Side-chain replacements in a nanobody against a GP-PDE domain-containing protein

The starting nanobody covered a mostly helical, largely nonpolar surface of the target, a GP-PDE domain-containing protein from Actinomycetes. All structures and binding effects were computed rather than measured.

Target: MEIESFDWRTLPMVRQAEPSIPLVALWNEATWTPGSVWLAGINPAVVGDPIVGAKIVGADIVSPDYEVVDEAFVNRAHALGLKVIPATVNDAETMRAQIAAGADGIVTDYPTLLRRMLAELAMPLPPAYHRWSNPQ

Starting nanobody: EVQLVESGGGLVQPGGSLRLSCTTSTSISRFNFTGWYRQAPGKQRELVASIFSDGVTLYADSMKGRFTISRDNARNTVFLEMNNLTTEDTAVYYCNAIELTSPYGAYNYWGQGTQVTVSS

This is the structural model for those sequences.
């Protein structure tokens, strides 16, 4: 039960209307650029880091392309209280790397593979009412 | 309307300390983000330190451990305490604030800047 958006204008509006709904900020190279109409007025030339932009607009989670996520990225997000759920990770080697980097979840087309990887790494499986392998 | 006024800059010797203040003309609680940027001659403006509405702070890597951002909501003031200054810290320091308002989203406010000069 989360709201995900590339259009950051929706995130403050949802927060105001439904304060308890988890918010996911999405971006890519096309949307994270100066002059973008996607960013609720956040200016990448001033803010610099999309994780900072995401926090300003009230996101709880960032879900970027896995290719931009490493340990430093995760550390920056966690320092701001944001969870990191990279997308879309469909192979075991990349899953291991993202887990080792500290990702809080993984968007995948192969949830059975992810559950096996988590079990092999002796990590907790999701509870019965919690989605682990494909948030949104 | 909303005004940000920086103060506390000046000339200081290497290894010295300064405390910058940014006083707002309105309640500082309106801002989702307040931060200090700096611009040295010939360089781009860069983020130094920031504090979010929930009190979380963020520092540029090179300032970590030397600078402290804080705020006093009752005085509508954001502070930057700078320690162990070097000549590389010489710059104009700007206060920035970001307010989220519907329907336009984020609105930026900037101060006029205060000069910090570190020289022996």
């Amino acid at each position: 039960m989360e709201i995900e958006s590339f259009d950051w204008r929706t995130l403050p509006m949802v927060r105001q209307a439904e304060p308890s709904i988890p918010l996911v900020a999405l971006w890519n190279e096309a949307t994270w650029t100066p002059g973008s109409v996607w960013l609720a007025g956040i200016n990448p030339a001033v803010v610099g880091d999309p994780i900072v932009g995401a926090k300003i607009v009230g996101a709880d989670i960032v879900s970027p392309d896995y290719e931009v996520v490493d340990e430093a990225f995760v550390n920056r997000a966690h320092a701001l209280g944001l969870k990191v759920i990279p997308a879309t990770v469909n192979d075991a080697e990349t899953m291991r790397a993202q887990i080792a980097a500290g990702a809080d979840g993984i968007v995948t087309d192969y949830p059975t593979l992810l559950r096996r990887m988590l079990a092999e790494l002796a990590m907790p499986l999701p509870p019965a009412y919690h989605r682990w392998s494909n948030p949104q | 309307e909303v005004q940000l006024v920086e103060s506390g800059g000046g000339l200081v010797q290497p290894g010295g300390s300064l405390r910058l203040s940014c006083t707002t003309s309105t309640s500082i609680s309106r801002f989702n983000f307040t931060g200090w940027y700096r611009q040295a001659p010939g360089k781009q403006r860069e983020l130094v330190a920031s504090i979010f509405s929930d009190g979380v702070t963020l520092y540029a890597d090179s300032m970590k451990g030397r600078f402290t951002i804080s705020r006093d909501n009752a005085r509508n003031t954001v502070f930057l305490e700078m320690n162990n200054l070097t000549t590389e810290d010489t710059a104009v320091y700007y206060c920035n604030a970001i307010e989220l308002t519907s329907p336009y989203g984020a609105y930026n406010y900037w101060g006029q800047g205060t000069q910090v000069t570190v020289s022996s």

Residues were numbered sequentially along each chain, without an antibody numbering scheme. The binder's CDR1 and CDR2 covered target Val52, Lys55, Ile56 and Leu80, its CDR3 reached from Pro12 to the Ala40 loop, and its framework met Val46. Each candidate was compared with its parent, the best design up to that point.

The first candidate changed phenylalanine 33 to isoleucine, phenylalanine 52 to valine and glycine 105 to serine. Both rings had rested on target Ile56, with Phe52 also touching Val52, Lys55 and Leu80; Gly105 had grazed Ala40. Following these replacements, the target was predicted to be bound far worse than by the parent. No reliable pose emerged, perhaps because smaller side chains left the nonpolar patch uncovered.

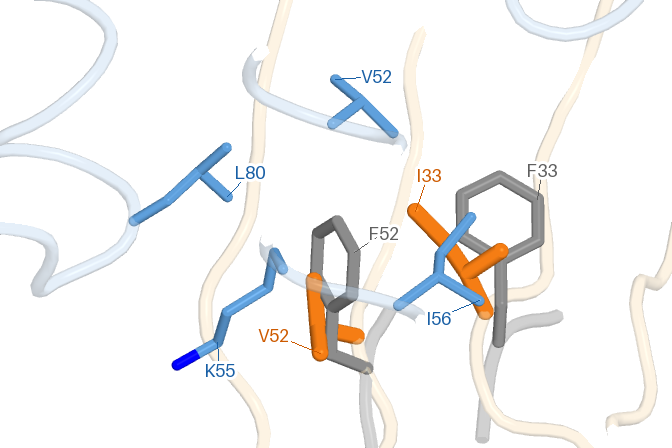
Phenylalanine 52 to valine and phenylalanine 33 to isoleucine near target Val52, Lys55, Ile56 and Leu80, with old side chains gray, new ones orange and target residues blue. Only one of the repeated predictions is pictured each time, with dashes for its possible hydrogen bonds; a bond that most other predictions lack is treated as absent in the text.

The next candidate changed threonine 34, which had no steady contact, to methionine, and glycine 105, beside target Ala40, to leucine. Incorporating both was predicted to boost affinity. Leu105 packed against target Arg9 and Ala40, while binder Tyr104 gained Pro12 and Met13 and binder Phe33 gained Val52. Leucine probably anchored CDR3, although Met34, still away from the target, might have helped indirectly. This candidate became the parent.

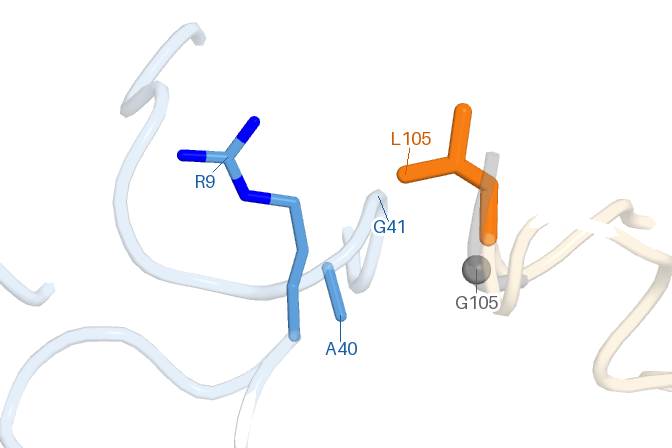
Glycine 105 to leucine near target Arg9, Ala40 and Gly41.

Phenylalanine 33 to leucine was paired with aspartate 54 to tyrosine. The ring had contacted target Val52 and Ile56, and the aspartate had formed a salt bridge with Lys55. The predicted outcome was a large loss of affinity. The complex could not be modelled confidently; lost charge pairing or reduced packing could have been responsible.

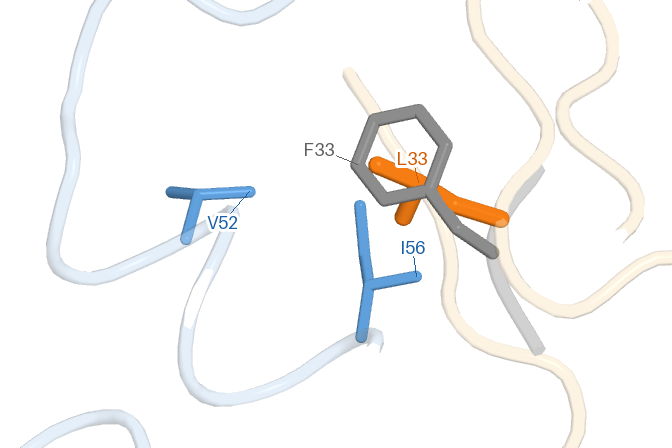
Phenylalanine 33 to leucine near target Val52 and Ile56.

Another candidate changed valine 56 to threonine, leucine 58 to glycine and tyrosine 104 to leucine. Val56 had touched target Lys55 and Leu80, Leu58 had touched Leu80, and Tyr104 had lain against Pro12, Met13 and Gln16, hydrogen bonding to the glutamine. Modelled binding was weaker than the parent's. Thr56 kept its contacts, but Gly58 scarcely reached Leu80 and Leu104 met Arg9 instead. Binder Leu100 also lost Pro12, and Leu105 lost Ala40, suggesting looser CDR3 packing.

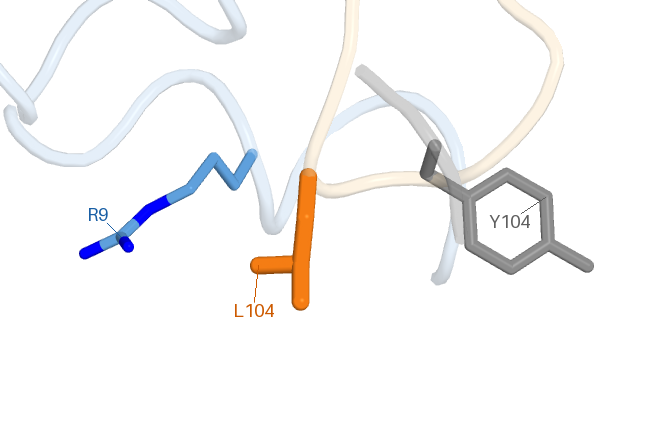
Tyrosine 104 to leucine near target Arg9, with the old binder laid onto the new pose.

Within CDR3, tyrosine 104 to threonine accompanied leucine 105 to glutamate and alanine 106 to methionine. The old residues had covered target Pro12, Met13 and Gln16; Arg9 and Ala40; and Gly41 and Ile42, respectively. Ala106 had also made a backbone hydrogen bond with Ala40. The combination was expected to reduce affinity. Thr104 only brushed Arg9, Glu105 found no steady partner, and Met106 kept the packing without the bond. A new contact between binder Pro103 and target Met13 apparently did not compensate.

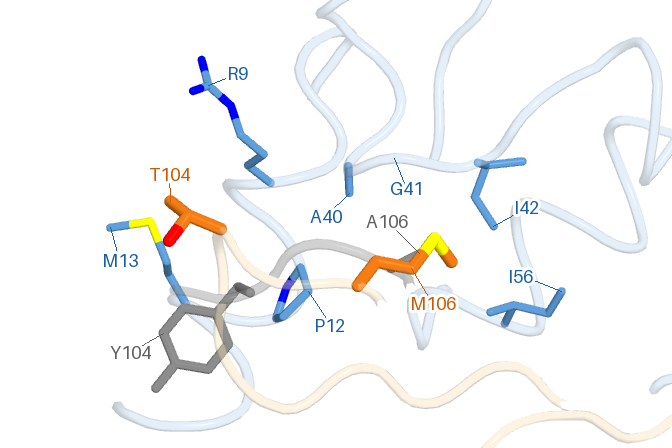
Alanine 106 to methionine and tyrosine 104 to threonine near target Arg9, Pro12, Met13 and the Ala40 loop.

Asparagine 32 to lysine, aspartate 54 to leucine and tyrosine 104 to phenylalanine were tested together. Asn32 had grazed target Ile56, Asp54 had paired with Lys55, and Tyr104 had hydrogen bonded to Gln16. A large drop in affinity was predicted. No dependable pose was found. Removing a negative charge and adding a positive one plausibly disfavored the approach to Lys55.

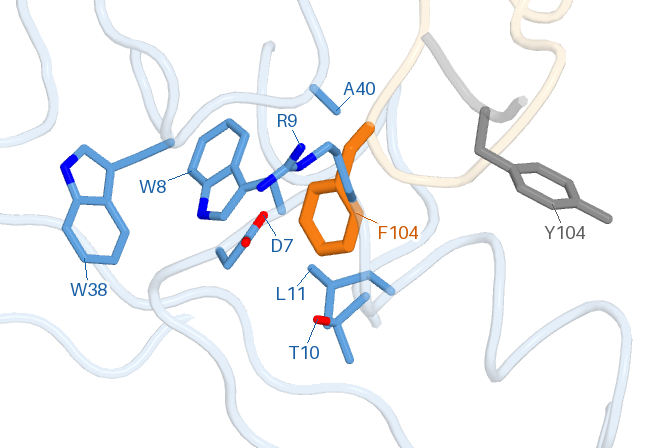
Tyrosine 104 to phenylalanine near target Trp8, Arg9 and Ala40, with the variant laid onto the parent's pose.

A further candidate changed leucine 58 to tyrosine, leucine 105 to glycine and alanine 106 to proline. The old residues had contacted target Leu80; Arg9 and Ala40; and the Ala40 loop, respectively. The target was predicted to be held less tightly than by the parent. Tyr58 added Val52, but both Phe33 and Phe52 of the binder lost it, and binder Tyr37 lost its hydrogen bond to target Val46. Gly105 made no steady contact. Pro106 touched Ala40 without the backbone bond, probably because proline has no amide hydrogen.

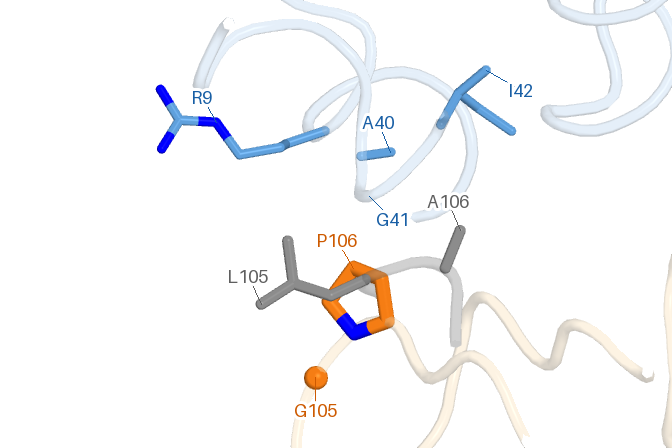
Alanine 106 to proline and leucine 105 to glycine near target Arg9, Ala40, Gly41 and Ile42.

Aspartate 54 to glutamate was combined with leucine 100 to glycine, altering the partner of target Lys55 and a side chain that had rested on Pro12 and Val57. Incorporating them was predicted to reduce affinity sharply. The pose was unresolved. Since the charge was retained, glutamate's extra length or the gap left by leucine might have mattered.

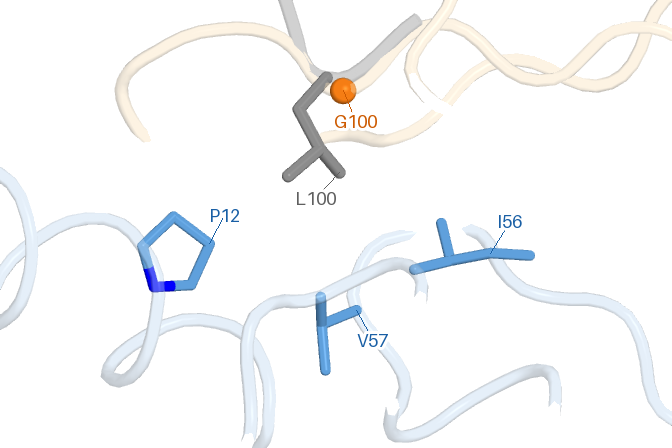
Leucine 100 to glycine near target Pro12, Ile56 and Val57.

The following candidate changed arginine 30 to threonine, proline 103 to asparagine and tyrosine 104 to phenylalanine. Of these, only Tyr104 had steadily touched the target, at Pro12, Met13 and Gln16. The predicted outcome was a gain of affinity. Phe104 kept that packing without the hydrogen bond, suggesting that the hydroxyl was dispensable. Asn103 formed a backbone hydrogen bond to target Arg9, and Thr30 made no steady contact. The contributions could not be separated, and all three were carried into the new parent.

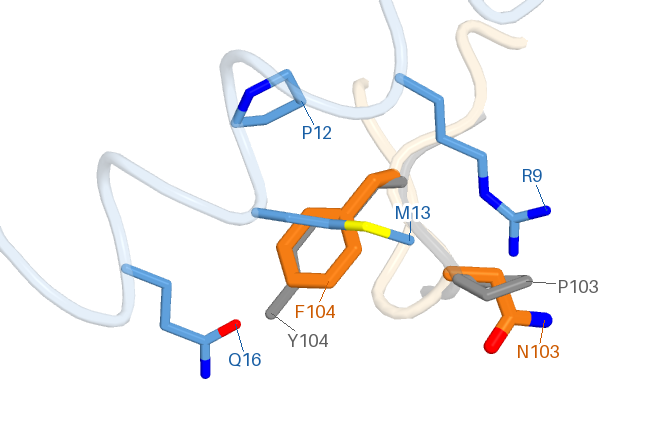
Tyrosine 104 to phenylalanine and proline 103 to asparagine near target Arg9, Pro12, Met13 and Gln16.

Phenylalanine 33 to tryptophan and leucine 105 to threonine altered residues that had contacted target Val52 and Ile56, and Arg9 and Ala40, respectively. Following these replacements, modelled binding was weaker than the parent's. Trp33 kept both partners, whereas Thr105 only skimmed Ala40 and Gly41, and binder Asn103 lost its bond to Arg9. Threonine was perhaps too short and polar to hold CDR3 there.

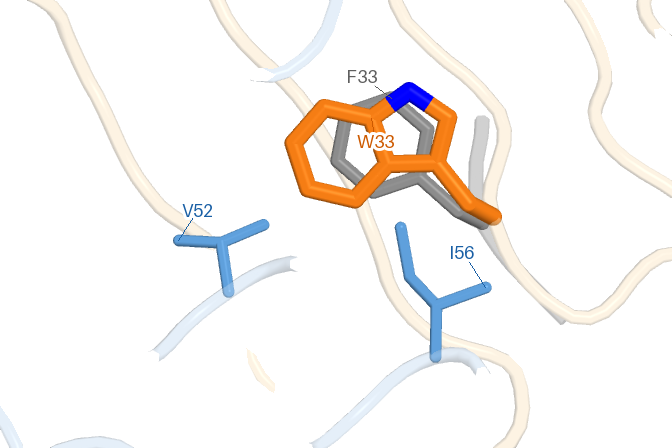
Phenylalanine 33 to tryptophan near target Val52 and Ile56.

Aspartate 54 to leucine was next paired with alanine 106 to leucine. The old residues had engaged target Lys55 and the Ala40 loop. The pair was expected to lower affinity greatly. No trustworthy pose resulted; leucine could not form the salt bridge, and might also have crowded the loop.

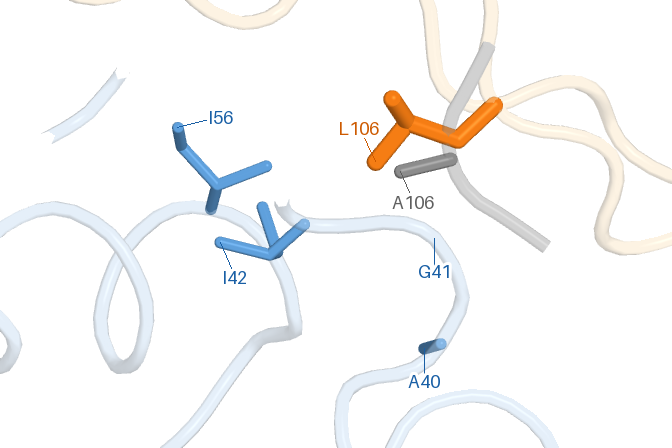
Alanine 106 to leucine near target Ala40, Gly41, Ile42 and Ile56.

Phenylalanine 52 to leucine accompanied asparagine 103 to tyrosine. Phe52 had spanned target Val52, Lys55, Ile56 and Leu80, and Asn103 had bonded to Arg9. The prediction was a large loss of affinity. Tyr103 preserved the backbone bond, but Leu52 retained only Lys55, pointing to lost nonpolar packing as the likelier cause.

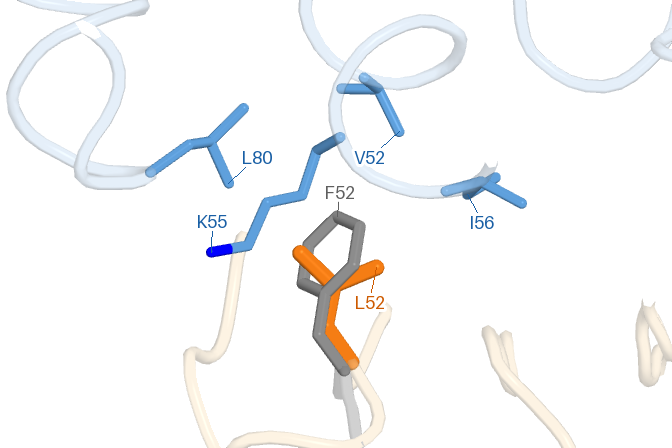
Phenylalanine 52 to leucine near target Val52, Lys55, Ile56 and Leu80.

Another candidate changed leucine 58 to phenylalanine and phenylalanine 104 to isoleucine. In this parent, Leu58 had only grazed target Val52, while Phe104 had covered Pro12, Met13 and Gln16. The target was predicted to be bound worse than by the parent. Phe58 reached Val52, Arg76 and Leu80, but Ile104 exchanged Gln16 for Arg9, and binder Asn103 lost its hydrogen bond. A flat ring probably suited position 104 better.

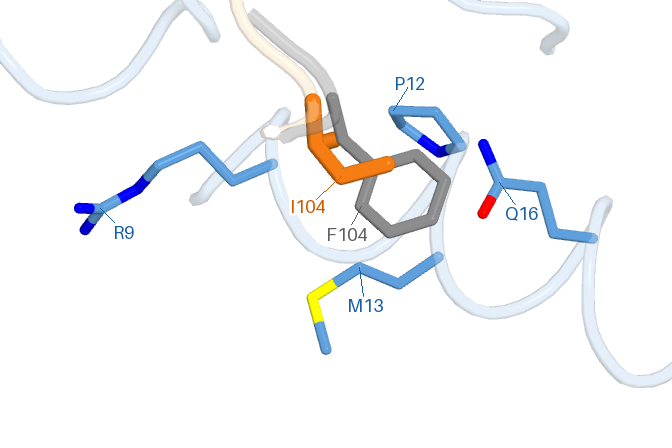
Phenylalanine 104 to isoleucine near target Arg9, Pro12, Met13 and Gln16.

Leucine 100 to asparagine and leucine 105 to asparagine replaced side chains lying on target Val57 and on Arg9 and Ala40. Incorporating both was predicted to reduce affinity severely. Each asparagine made only glancing contacts, and binder Asn103 lost its bond to Arg9. Polar amides seemed poor substitutes despite their similar size.

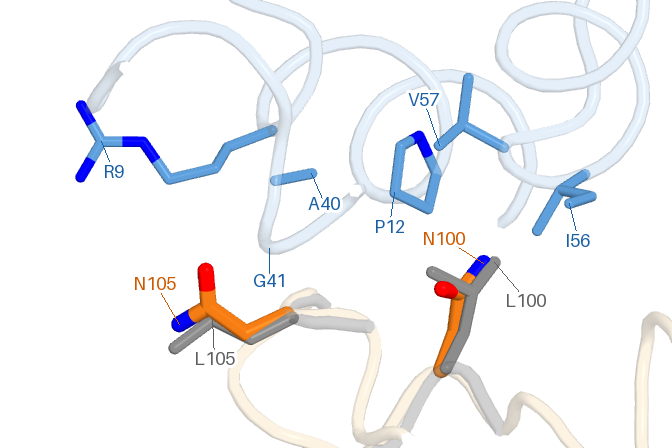
Leucines 105 and 100 to asparagine near target Arg9, Ala40, Ile56 and Val57.

Phenylalanine 52 to tyrosine, aspartate 54 to leucine and alanine 106 to threonine altered the contacts with the target's Ile56 patch, Lys55 and Ala40 loop, respectively. The predicted outcome was a large loss of affinity. The pose shifted: Tyr52 kept only Lys55 and Leu80, Leu54 had no steady partner, and binder Leu100 left Val57. Thr106 added hydrogen bonds to the loop backbone, which apparently could not offset these losses.

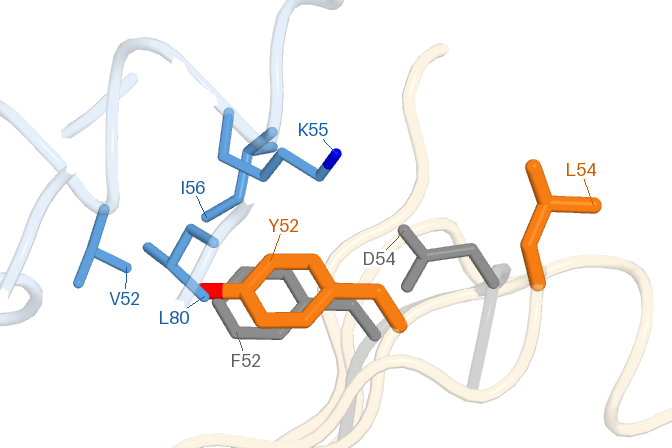
Phenylalanine 52 to tyrosine and aspartate 54 to leucine near target Val52, Lys55, Ile56 and Leu80.

The best design overall was the ninth candidate, carrying Thr30, Met34, Asn103, Phe104 and Leu105. Its interface was modelled confidently, and it was predicted to bind far better than the starting nanobody.

Final nanobody: EVQLVESGGGLVQPGGSLRLSCTTSTSISTFNFMGWYRQAPGKQRELVASIFSDGVTLYADSMKGRFTISRDNARNTVFLEMNNLTTEDTAVYYCNAIELTSNFLAYNYWGQGTQVTVSS

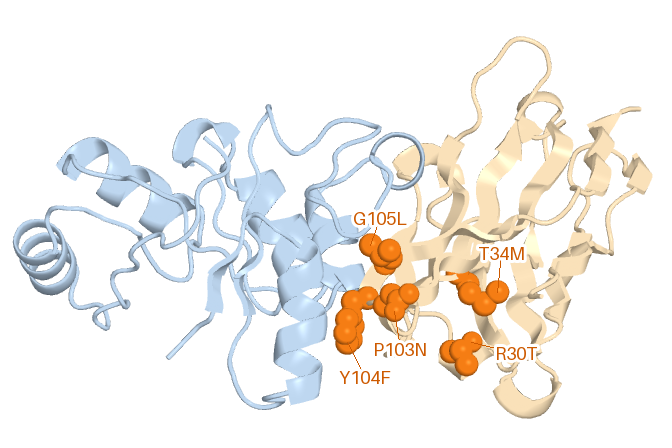
The final complex, with the target pale blue, the binder pale orange and side chains that differ from the start shown as orange spheres.

No replacement was tested alone, so preferences at single positions remained inferences. The predictions favored phenylalanines at binder positions 33 and 52 over target Val52 and Ile56, and aspartate at 54 opposite Lys55. In CDR3, they favored leucine at 100 on target Val57, an aromatic ring at 104 on Pro12, Met13 and Gln16, and leucine at 105 against Arg9 and Ala40. Backbone hydrogen bonds from Asn103 to target Arg9 and from the small Ala106 to Ala40 supported this packing. Binder Tyr37 and Trp110 on target Val46, and Ile98 on Ile56, were never varied. The predictions disfavored replacing Phe52 or Asp54, exchanging the rings at 33 or 104 for smaller side chains, and placing glycine or polar residues at 100 or 105.